A phenylalanine projects from a helix of Ribonuclease P protein component 2, from unclassified Candidatus Bathyarchaeota, next to an arginine and near a tyrosine on a second helix. The binder modelled against this site is a 125-residue nanobody. All structures and outcomes here are model predictions, and none has been checked by experiment.

Target sequence: MPVRGIRRRYLLFNVSTESTPPEKAIWETLRDSILTLYGSKGLSLIDPNLIEYNVETRNGIVRCTHDTERFLRASLASIVNISCTPAAVRIQRTSGTIKALRKKAGIEKPKKEARS

Starting nanobody: QVQLVETGGGLVQAGGSLRLSCAASGRTSSILIMAWFRQAPGTEREFVALITRRGRTSYADSVKGRFVISRDNDKNMAYLQMNSLKSEDTAIYYCGAIAEVRGVPLDNPEGYDYWGQGTQVTVSS

Here is the predicted structure of the unmutated complex.
């Protein structure tokens, strides 16, 4: 019998700040925002994954479950600092697939990581 | 603008089963999350289970493996199948709904916009 997969949503975002926060700081700030706003139940349902982040442009792609996109949007909107430096997160585009999102934004697919 | 009505409560022996229903009416297309909470006398309203529009669920640890939440979007219904009932499950069970996103944990009753009037579940030993 066919099994429906979990539908995903991808959000392209930019971080507006005077610093150059590393990817780890971006992820921890987002995770902590979700936990603060929605708790562990919210984190589980949103199931966020920071797919990529470019430290030079401060553009990134985050994935969530389709039916929790509004919660992820609110979590990103609530961010006011990263590592004690003022920051804001701006959502630029959303899509149901990462390919469509990269096409809309003109982003090249990153190279595959070496197998661990 | 959303109304919730619970049915299905009653008296049941420990180890038994009971199925609660929550009928939603009004602007039901705005509902993002439906949930069950419960309240025993002298306690605060306690989270039991929630379900998203697309059927993803989360449960309180105390009911995992015994309770199953489900929903029928065509009928605007949510259900709570309660199995292996214990005396500790005795409470008034409330159906809640989130229609507006707020910065409140999903297991916190303050984050829910709408509530039913509740249905009593009594588990005798």
């Amino acid at each position: 019998m066919p099994v429906r997969g979990i539908r995903r949503r991808y959000l392209l975002f930019n971080v507006s700040t005077e610093s150059t926060p590393p990817e780890k700081a971006i992820w921890e700030t987002l995770r902590d925002s979700i936990l603060t706003l929605y708790g562990s139940k919210g984190l589980s349902l949103i199931d966020p994954n920071l797919i990529e982040y470019n430290v030079e442009t401060r553009n990134g792609i985050v994935r969530c479950t389709h039916d929790t996109e509004r919660f992820l949007r609110a979590s990103l909107a609530s961010i006011v600092n990263i590592s004690c430096t003022p920051a804001a997160v701006r959502i630029q585009r959303t899509s149901g697939t990462i390919k469509a999102l990269r096409k809309k934004a003109g982003i090249e697919k990153p190279k595959k990581e070496a197998r661990s | 603008q959303v109304q919730l009505v619970e049915t299905g409560g009653g008296l049941v022996q420990a180890g038994g089963s009971l199925r609660l229903s929550c009928a939603a009416s009004g602007r039901t297309s705005s509902i993002l999350i439906m949930a069950w909470f419960r309240q025993a006398p002298g306690t605060e309203r306690e989270f039991v289970a929630l379900i998203t529009r697309r059927g993803r669920t989360s449960y309180a640890d105390s009911v995992k493996g015994r309770f199953v939440i489900s929903r029928d979007n065509d009928k605007n219904m949510a259900y709570l199948q309660m199995n292996s009932l214990k005396s500790e499950d005795t409470a008034i069970y409330y159906c809640g709904a989130i229609a507006e996103v707020r910065g409140v944990p999903l297991d916190n009753p303050e984050g829910y916009d709408y509530w039913g009037q509740g249905t009593q579940v009594t588990v005798s030993s």

Numbering runs sequentially along each chain, not by an antibody scheme. Each variant is built on and compared with the parent sequence, the best design so far. Substitutions are always in the binder.

## Variant 1

Q: Binder L50, in CDR2, rests against target L45. What does L50->Q do?

A: Predicted affinity is far lower, and no reliable pose emerges. A polar amide is probably a poor cover for the target's leucine.

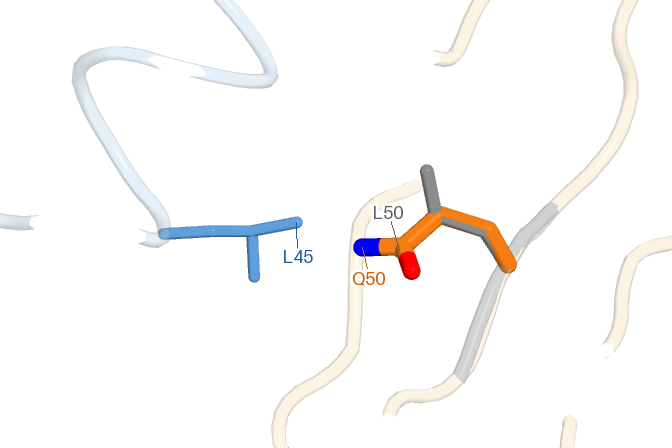
L50->Q overlaid on the parent's pose beside target L45, with the old side chain gray, the new one orange and the target blue. Each close-up shows one of several predicted models, with close polar atoms joined by dashes; the discussion ignores those that don't recur across predictions.

## Variant 2

Q: What follows from Y59->K + V101->L + G103->D + V104->T? Y59 in CDR2 has a backbone hydrogen bond to target K41. In CDR3, V101 contacts target Y38, R70 and F71, G103 grazes L37 and Y38, and V104 bonds backbone to backbone with L37.

A: The variant has much lower predicted affinity and cannot be placed with confidence. New charges near target K41 and the hydrophobic L37 may be unwelcome, but no single substitution can be blamed.

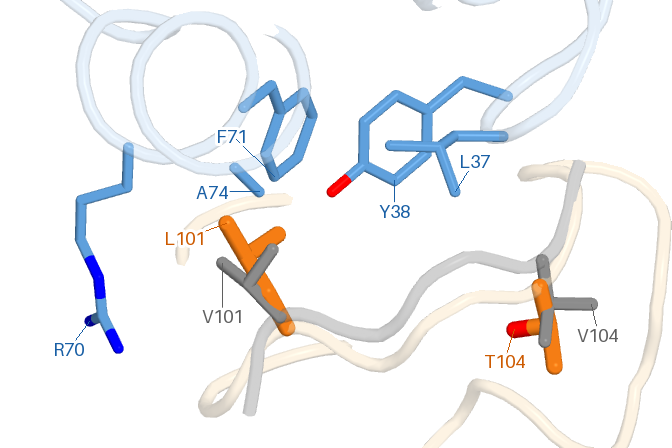
V101->L and V104->T with target L37, Y38, R70, F71 and A74.

## Variant 3

Q: In CDR3, R102 makes a backbone hydrogen bond to target Y38, G103 and V104 lie by target L37, and D107 touches target K41. How does R102->L + G103->M + V104->I + D107->W fare?

A: Far lower affinity is predicted, with an uncertain pose. Added bulk may distort the loop, and the acid beside K41 is gone.

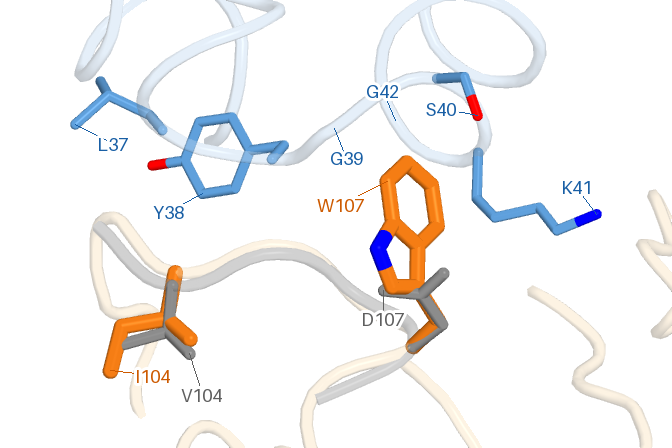
D107->W and V104->I overlaid on the parent's pose, with target residues L37 to G42.

## Variant 4

Q: What about R102->F alone, at a position that meets target Y38 through its backbone?

A: Predicted affinity is lower. The hydrogen bond survives, so the contacts do not explain the loss.

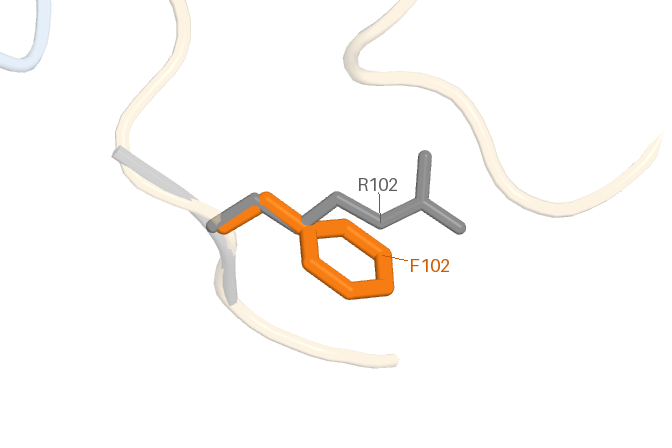
R102->F, with no target residue near enough to draw.

## Variant 5

Q: L32 in CDR1 leans on target R70, and the backbone of Y59 bonds to target K41. What is the effect of L32->Q + Y59->D?

A: The pair gives much lower predicted affinity and no dependable pose. Both substitutions remove hydrophobic surface, and either could be responsible.

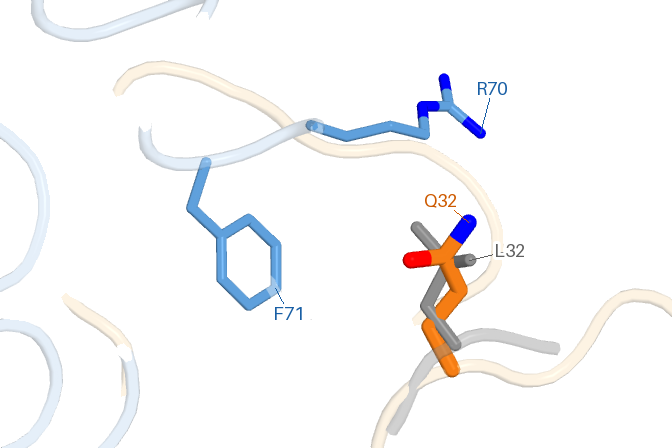
L32->Q with target R70 and F71.

## Variant 6

Q: S58 in CDR2 only brushes target K41. What happens with S58->R?

A: Predicted affinity ends up far lower, and the pose is unresolved. Arginine probably crowds the spot while placing a positive charge beside the lysine.

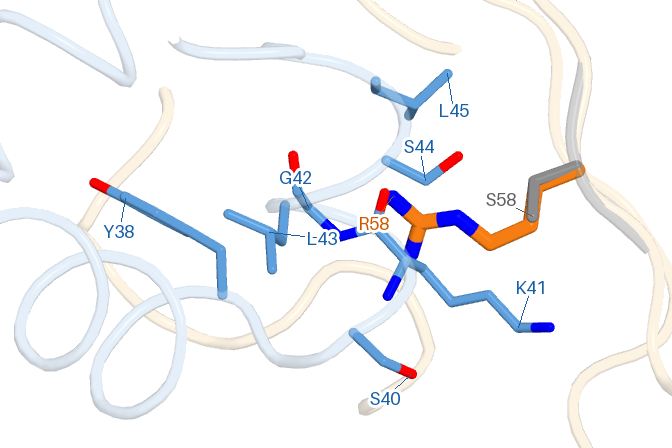
S58->R overlaid on the parent's pose, with target Y38 and S40 to L45.

## Variant 7

Q: R54 in CDR2 touches target R7, a like charge, and has a backbone bond to D67. P105 in CDR3 lies against target Y38, while S58 and D107 border K41. What does R54->K + S58->H + P105->M + D107->E do?

A: Again predicted affinity is far lower, without a trustworthy pose. The charges at 54 and 107 are conserved, so shape or the loss of proline's stiffness may be the cause.

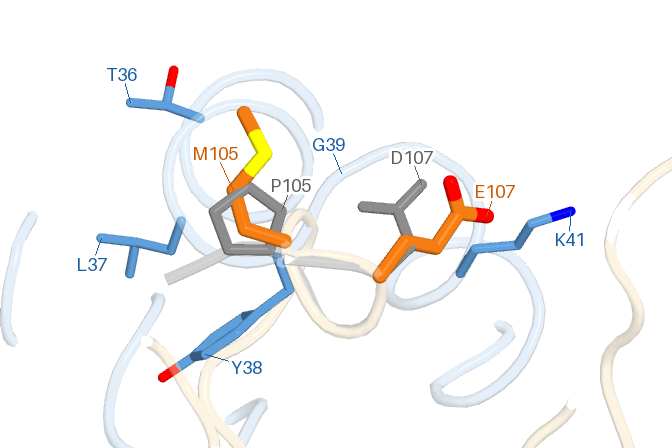
P105->M and D107->E overlaid on the parent's pose, with target T36 to G39 and K41.

## Variant 8

Q: S58 skims target K41, and V101 sits against target Y38, R70 and F71. How does S58->A + V101->P compare?

A: Predicted affinity is higher, and this becomes the parent sequence. A58 settles against K41, and P101 contacts R70 and F71. Binder A99 gains a backbone hydrogen bond to R70, and E100 a salt bridge with it. The backbone bonds from Y59 and R102 disappear, as does the packing of R56 against target T65. Proline may set CDR3 in a shape that suits R70, although alanine could share the credit.

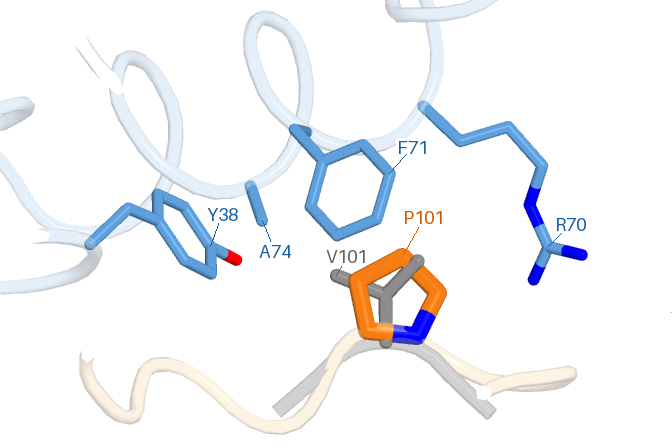
V101->P with target Y38, R70, F71 and A74.

## Variant 9

Q: Y59 now hardly reaches target K41. L106 in CDR3 contacts target Y38, G42 and F71 and pairs backbones with Y38. What comes of Y59->L + L106->A?

A: Much lower affinity is predicted, and the model finds no convincing pose. Alanine likely leaves a hollow between the target's aromatic rings, though Y59->L may contribute.

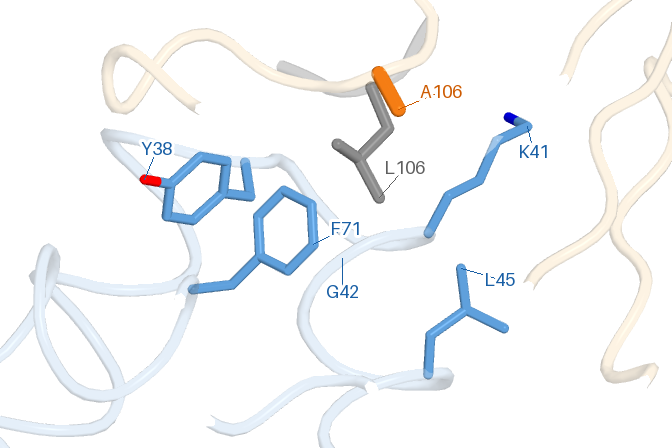
L106->A overlaid on the parent's pose, with target Y38, K41, G42, L45 and F71.

## Variant 10

Q: L32 touches target R70 and F71. R56 in CDR2 lies along target I6 and L45, bonding to the backbone of S44 and L45. Y59 and G103 make only glancing contact. What does L32->F + R56->S + Y59->L + G103->R do?

A: Predicted affinity is far lower, leaving the pose in doubt. Serine is probably too short to replace arginine's contacts, but it is one of four suspects.

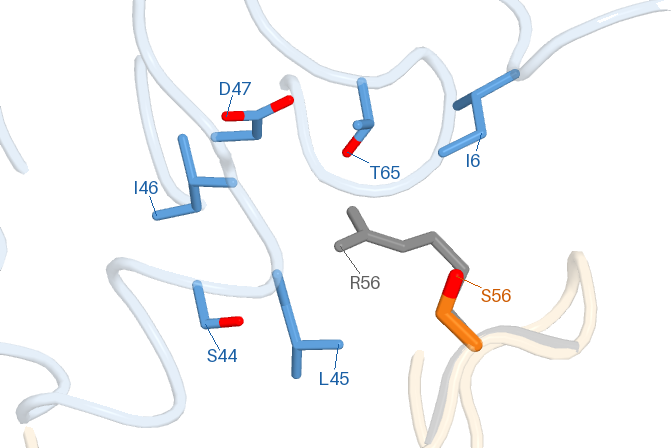
R56->S overlaid on the parent's pose, with target I6, S44 to D47 and T65.

## Variant 11

Q: A58 rests against target K41, and I98 in CDR3 against target F71. What is the result of A58->V + I98->Y?

A: The result is much lower predicted affinity. V58 reaches L45 as well as K41, Y98 still meets F71, and hydrogen bonds form from R56 to target T65 and from P101 to Y38. However, R54 loses its R7 contact and D67 bond, and A99 its R70 bond. The larger side chains may shift the binder out of register.

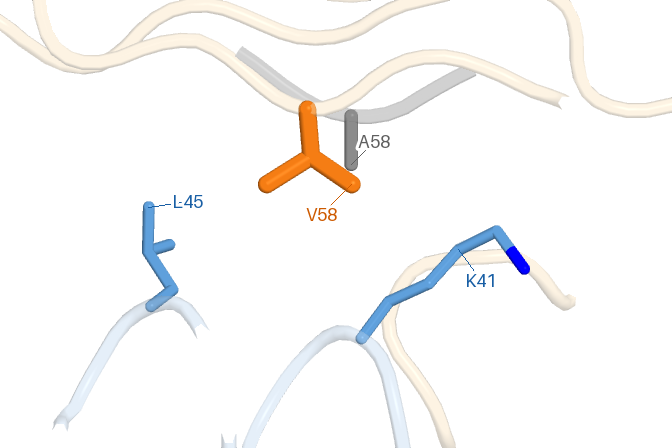
A58->V with target K41 and L45.

## Variant 12

Q: R54 still contacts target R7 and D67, with a backbone bond to the latter. What does R54->E change?

A: This substitution gives higher predicted affinity and joins the parent sequence. E54 forms a salt bridge with R7, a hydrogen bond to H66, and backbone bonds to R4 and D67. Binder R56 gives up its S44 bond but engages T65 and forms a salt bridge with D67. Turning repulsion from R7 into attraction apparently outweighs having two acids close together.

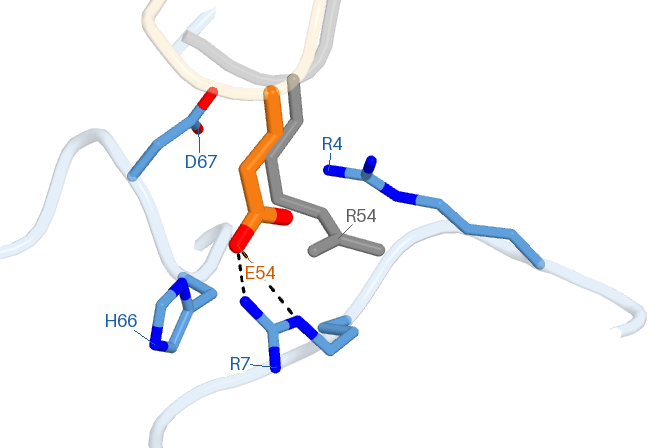
R54->E with target R4, R7, H66 and D67.

## Variant 13

Q: T57 in CDR2 just grazes target L45. What does T57->A do?

A: Predicted affinity is about the same, and the parent sequence stays. A57 has no lasting target contact, and the bond from A99 to R70 drops out. The threonine seems to contribute little.

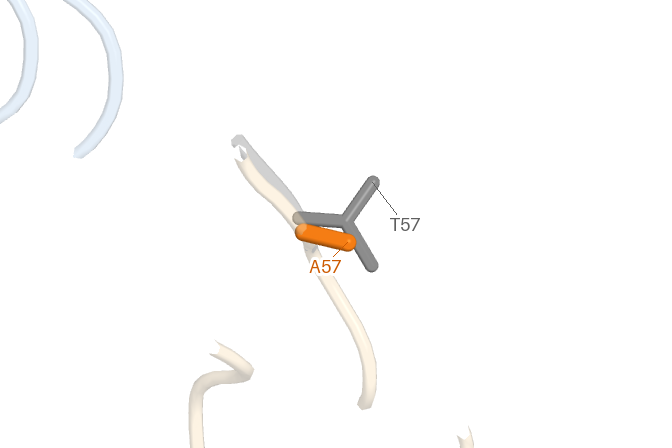
T57->A, with no target residue close enough to show.

## Variant 14

Q: I33 in CDR1 contacts target F71, and V104 pairs backbones with target L37. How does I33->K + V104->I fare?

A: Predicted affinity is far lower, and no pose is credible. A charge against the aromatic ring is a plausible cause, although the bulkier isoleucine cannot be excluded.

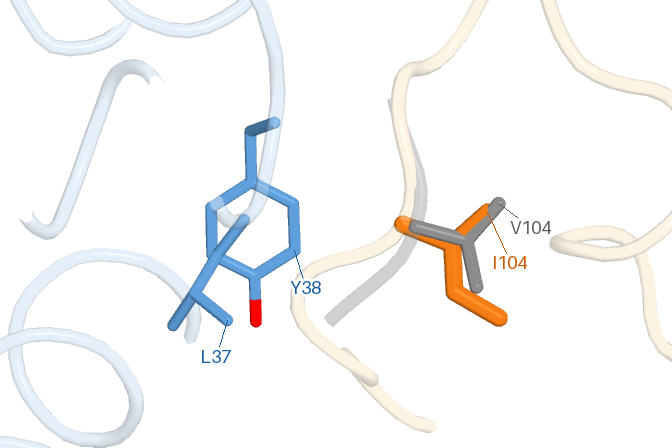
V104->I overlaid on the parent's pose, with target L37 and Y38.

## Variant 15

Q: D107 now lies against target K41 and forms a salt bridge with it. What follows from D107->Y?

A: Much lower predicted affinity follows. Y107 makes no consistent target contact, and R56 lets go of target T65 and D67. Bonds return from R56 to S44 and from Y59 to K41, but apparently cannot make up for the lost charge pairs.

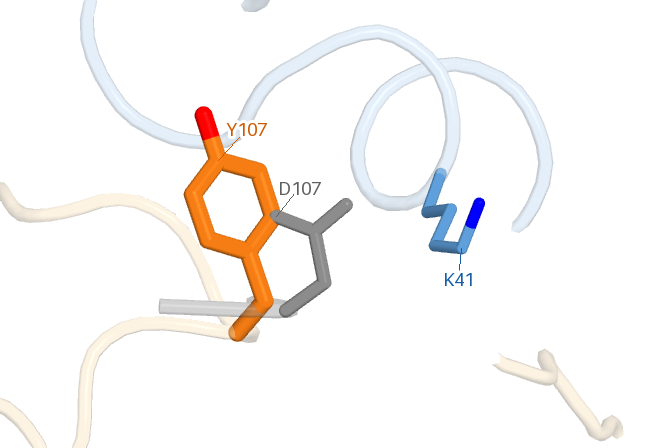
D107->Y with target K41.

## Variant 16

Q: In CDR3, G103 and V104 border target L37, L106 lies among target Y38, G42 and F71, and G111 makes no regular contact. What does G103->P + V104->A + L106->W + G111->A do?

A: Predicted affinity is higher, and all four are kept. W106 retains leucine's contacts and extends to target L45 and I46. A104 preserves the backbone bond to L37, P103 only brushes L37, and A111 stays clear. Binder R53 gains a backbone bond to target D67, while L50 no longer touches L45, nor P101 Y38. Tryptophan probably fills the hydrophobic patch better, and replacing two glycines may stiffen the loop, but these effects are not separated.

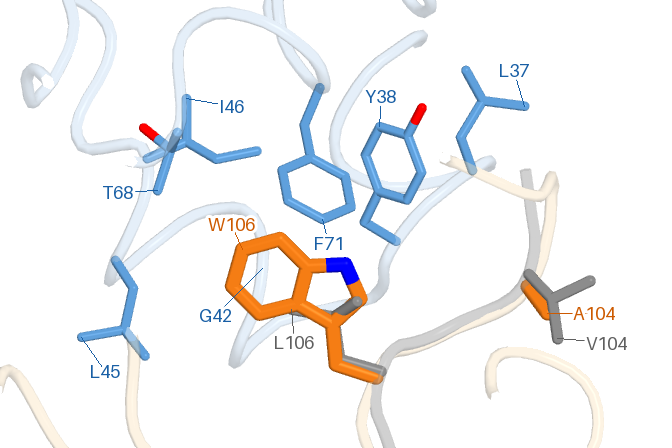
L106->W and V104->A with target L37, Y38, G42, L45, I46, T68 and F71.

## The resulting design

Variant 16 is the best overall, with a confidently modelled interface and far higher predicted affinity than the start. It carries R54->E + S58->A + V101->P + G103->P + V104->A + L106->W + G111->A.

Final nanobody: QVQLVETGGGLVQAGGSLRLSCAASGRTSSILIMAWFRQAPGTEREFVALITREGRTAYADSVKGRFVISRDNDKNMAYLQMNSLKSEDTAIYYCGAIAEPRPAPWDNPEAYDYWGQGTQVTVSS

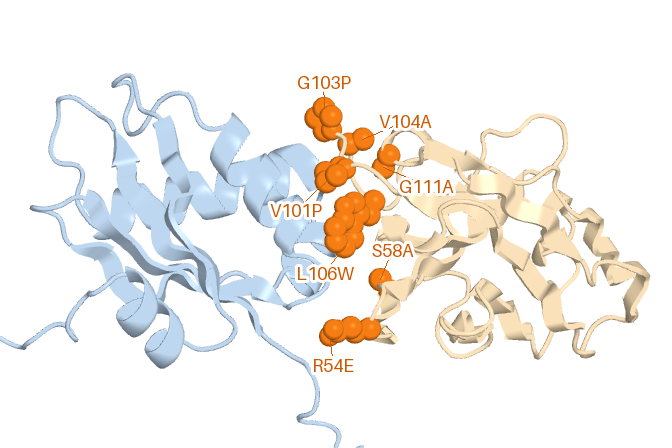
The final complex, with the target pale blue, the binder pale orange and the substituted side chains as orange spheres.

## What the target wants

The predictions favor a large hydrophobic side chain at binder position 106, spanning target Y38, G42, L45, I46 and F71. Nonpolar L32, I33, I98 and P101 surround target F71, while the backbones of binder 104 and 106 pair with target L37 and Y38.

Around this core, they favor acids facing the target's positive charges: E54 at R7, D107 at K41 and E100 at R70. Single substitutions support the first two. The best design also keeps the long R56 side chain across target I6, L45 and T65, and a small residue at 58.

The predictions argue against glutamine at binder 50, a positive charge at 54 or 58, and phenylalanine at 102 or tyrosine at 107. Polar residues at 32 or 33, shorter side chains at 56 or 106, and extra bulk at 98 or 104 also look unfavorable, though these appear only alongside other substitutions.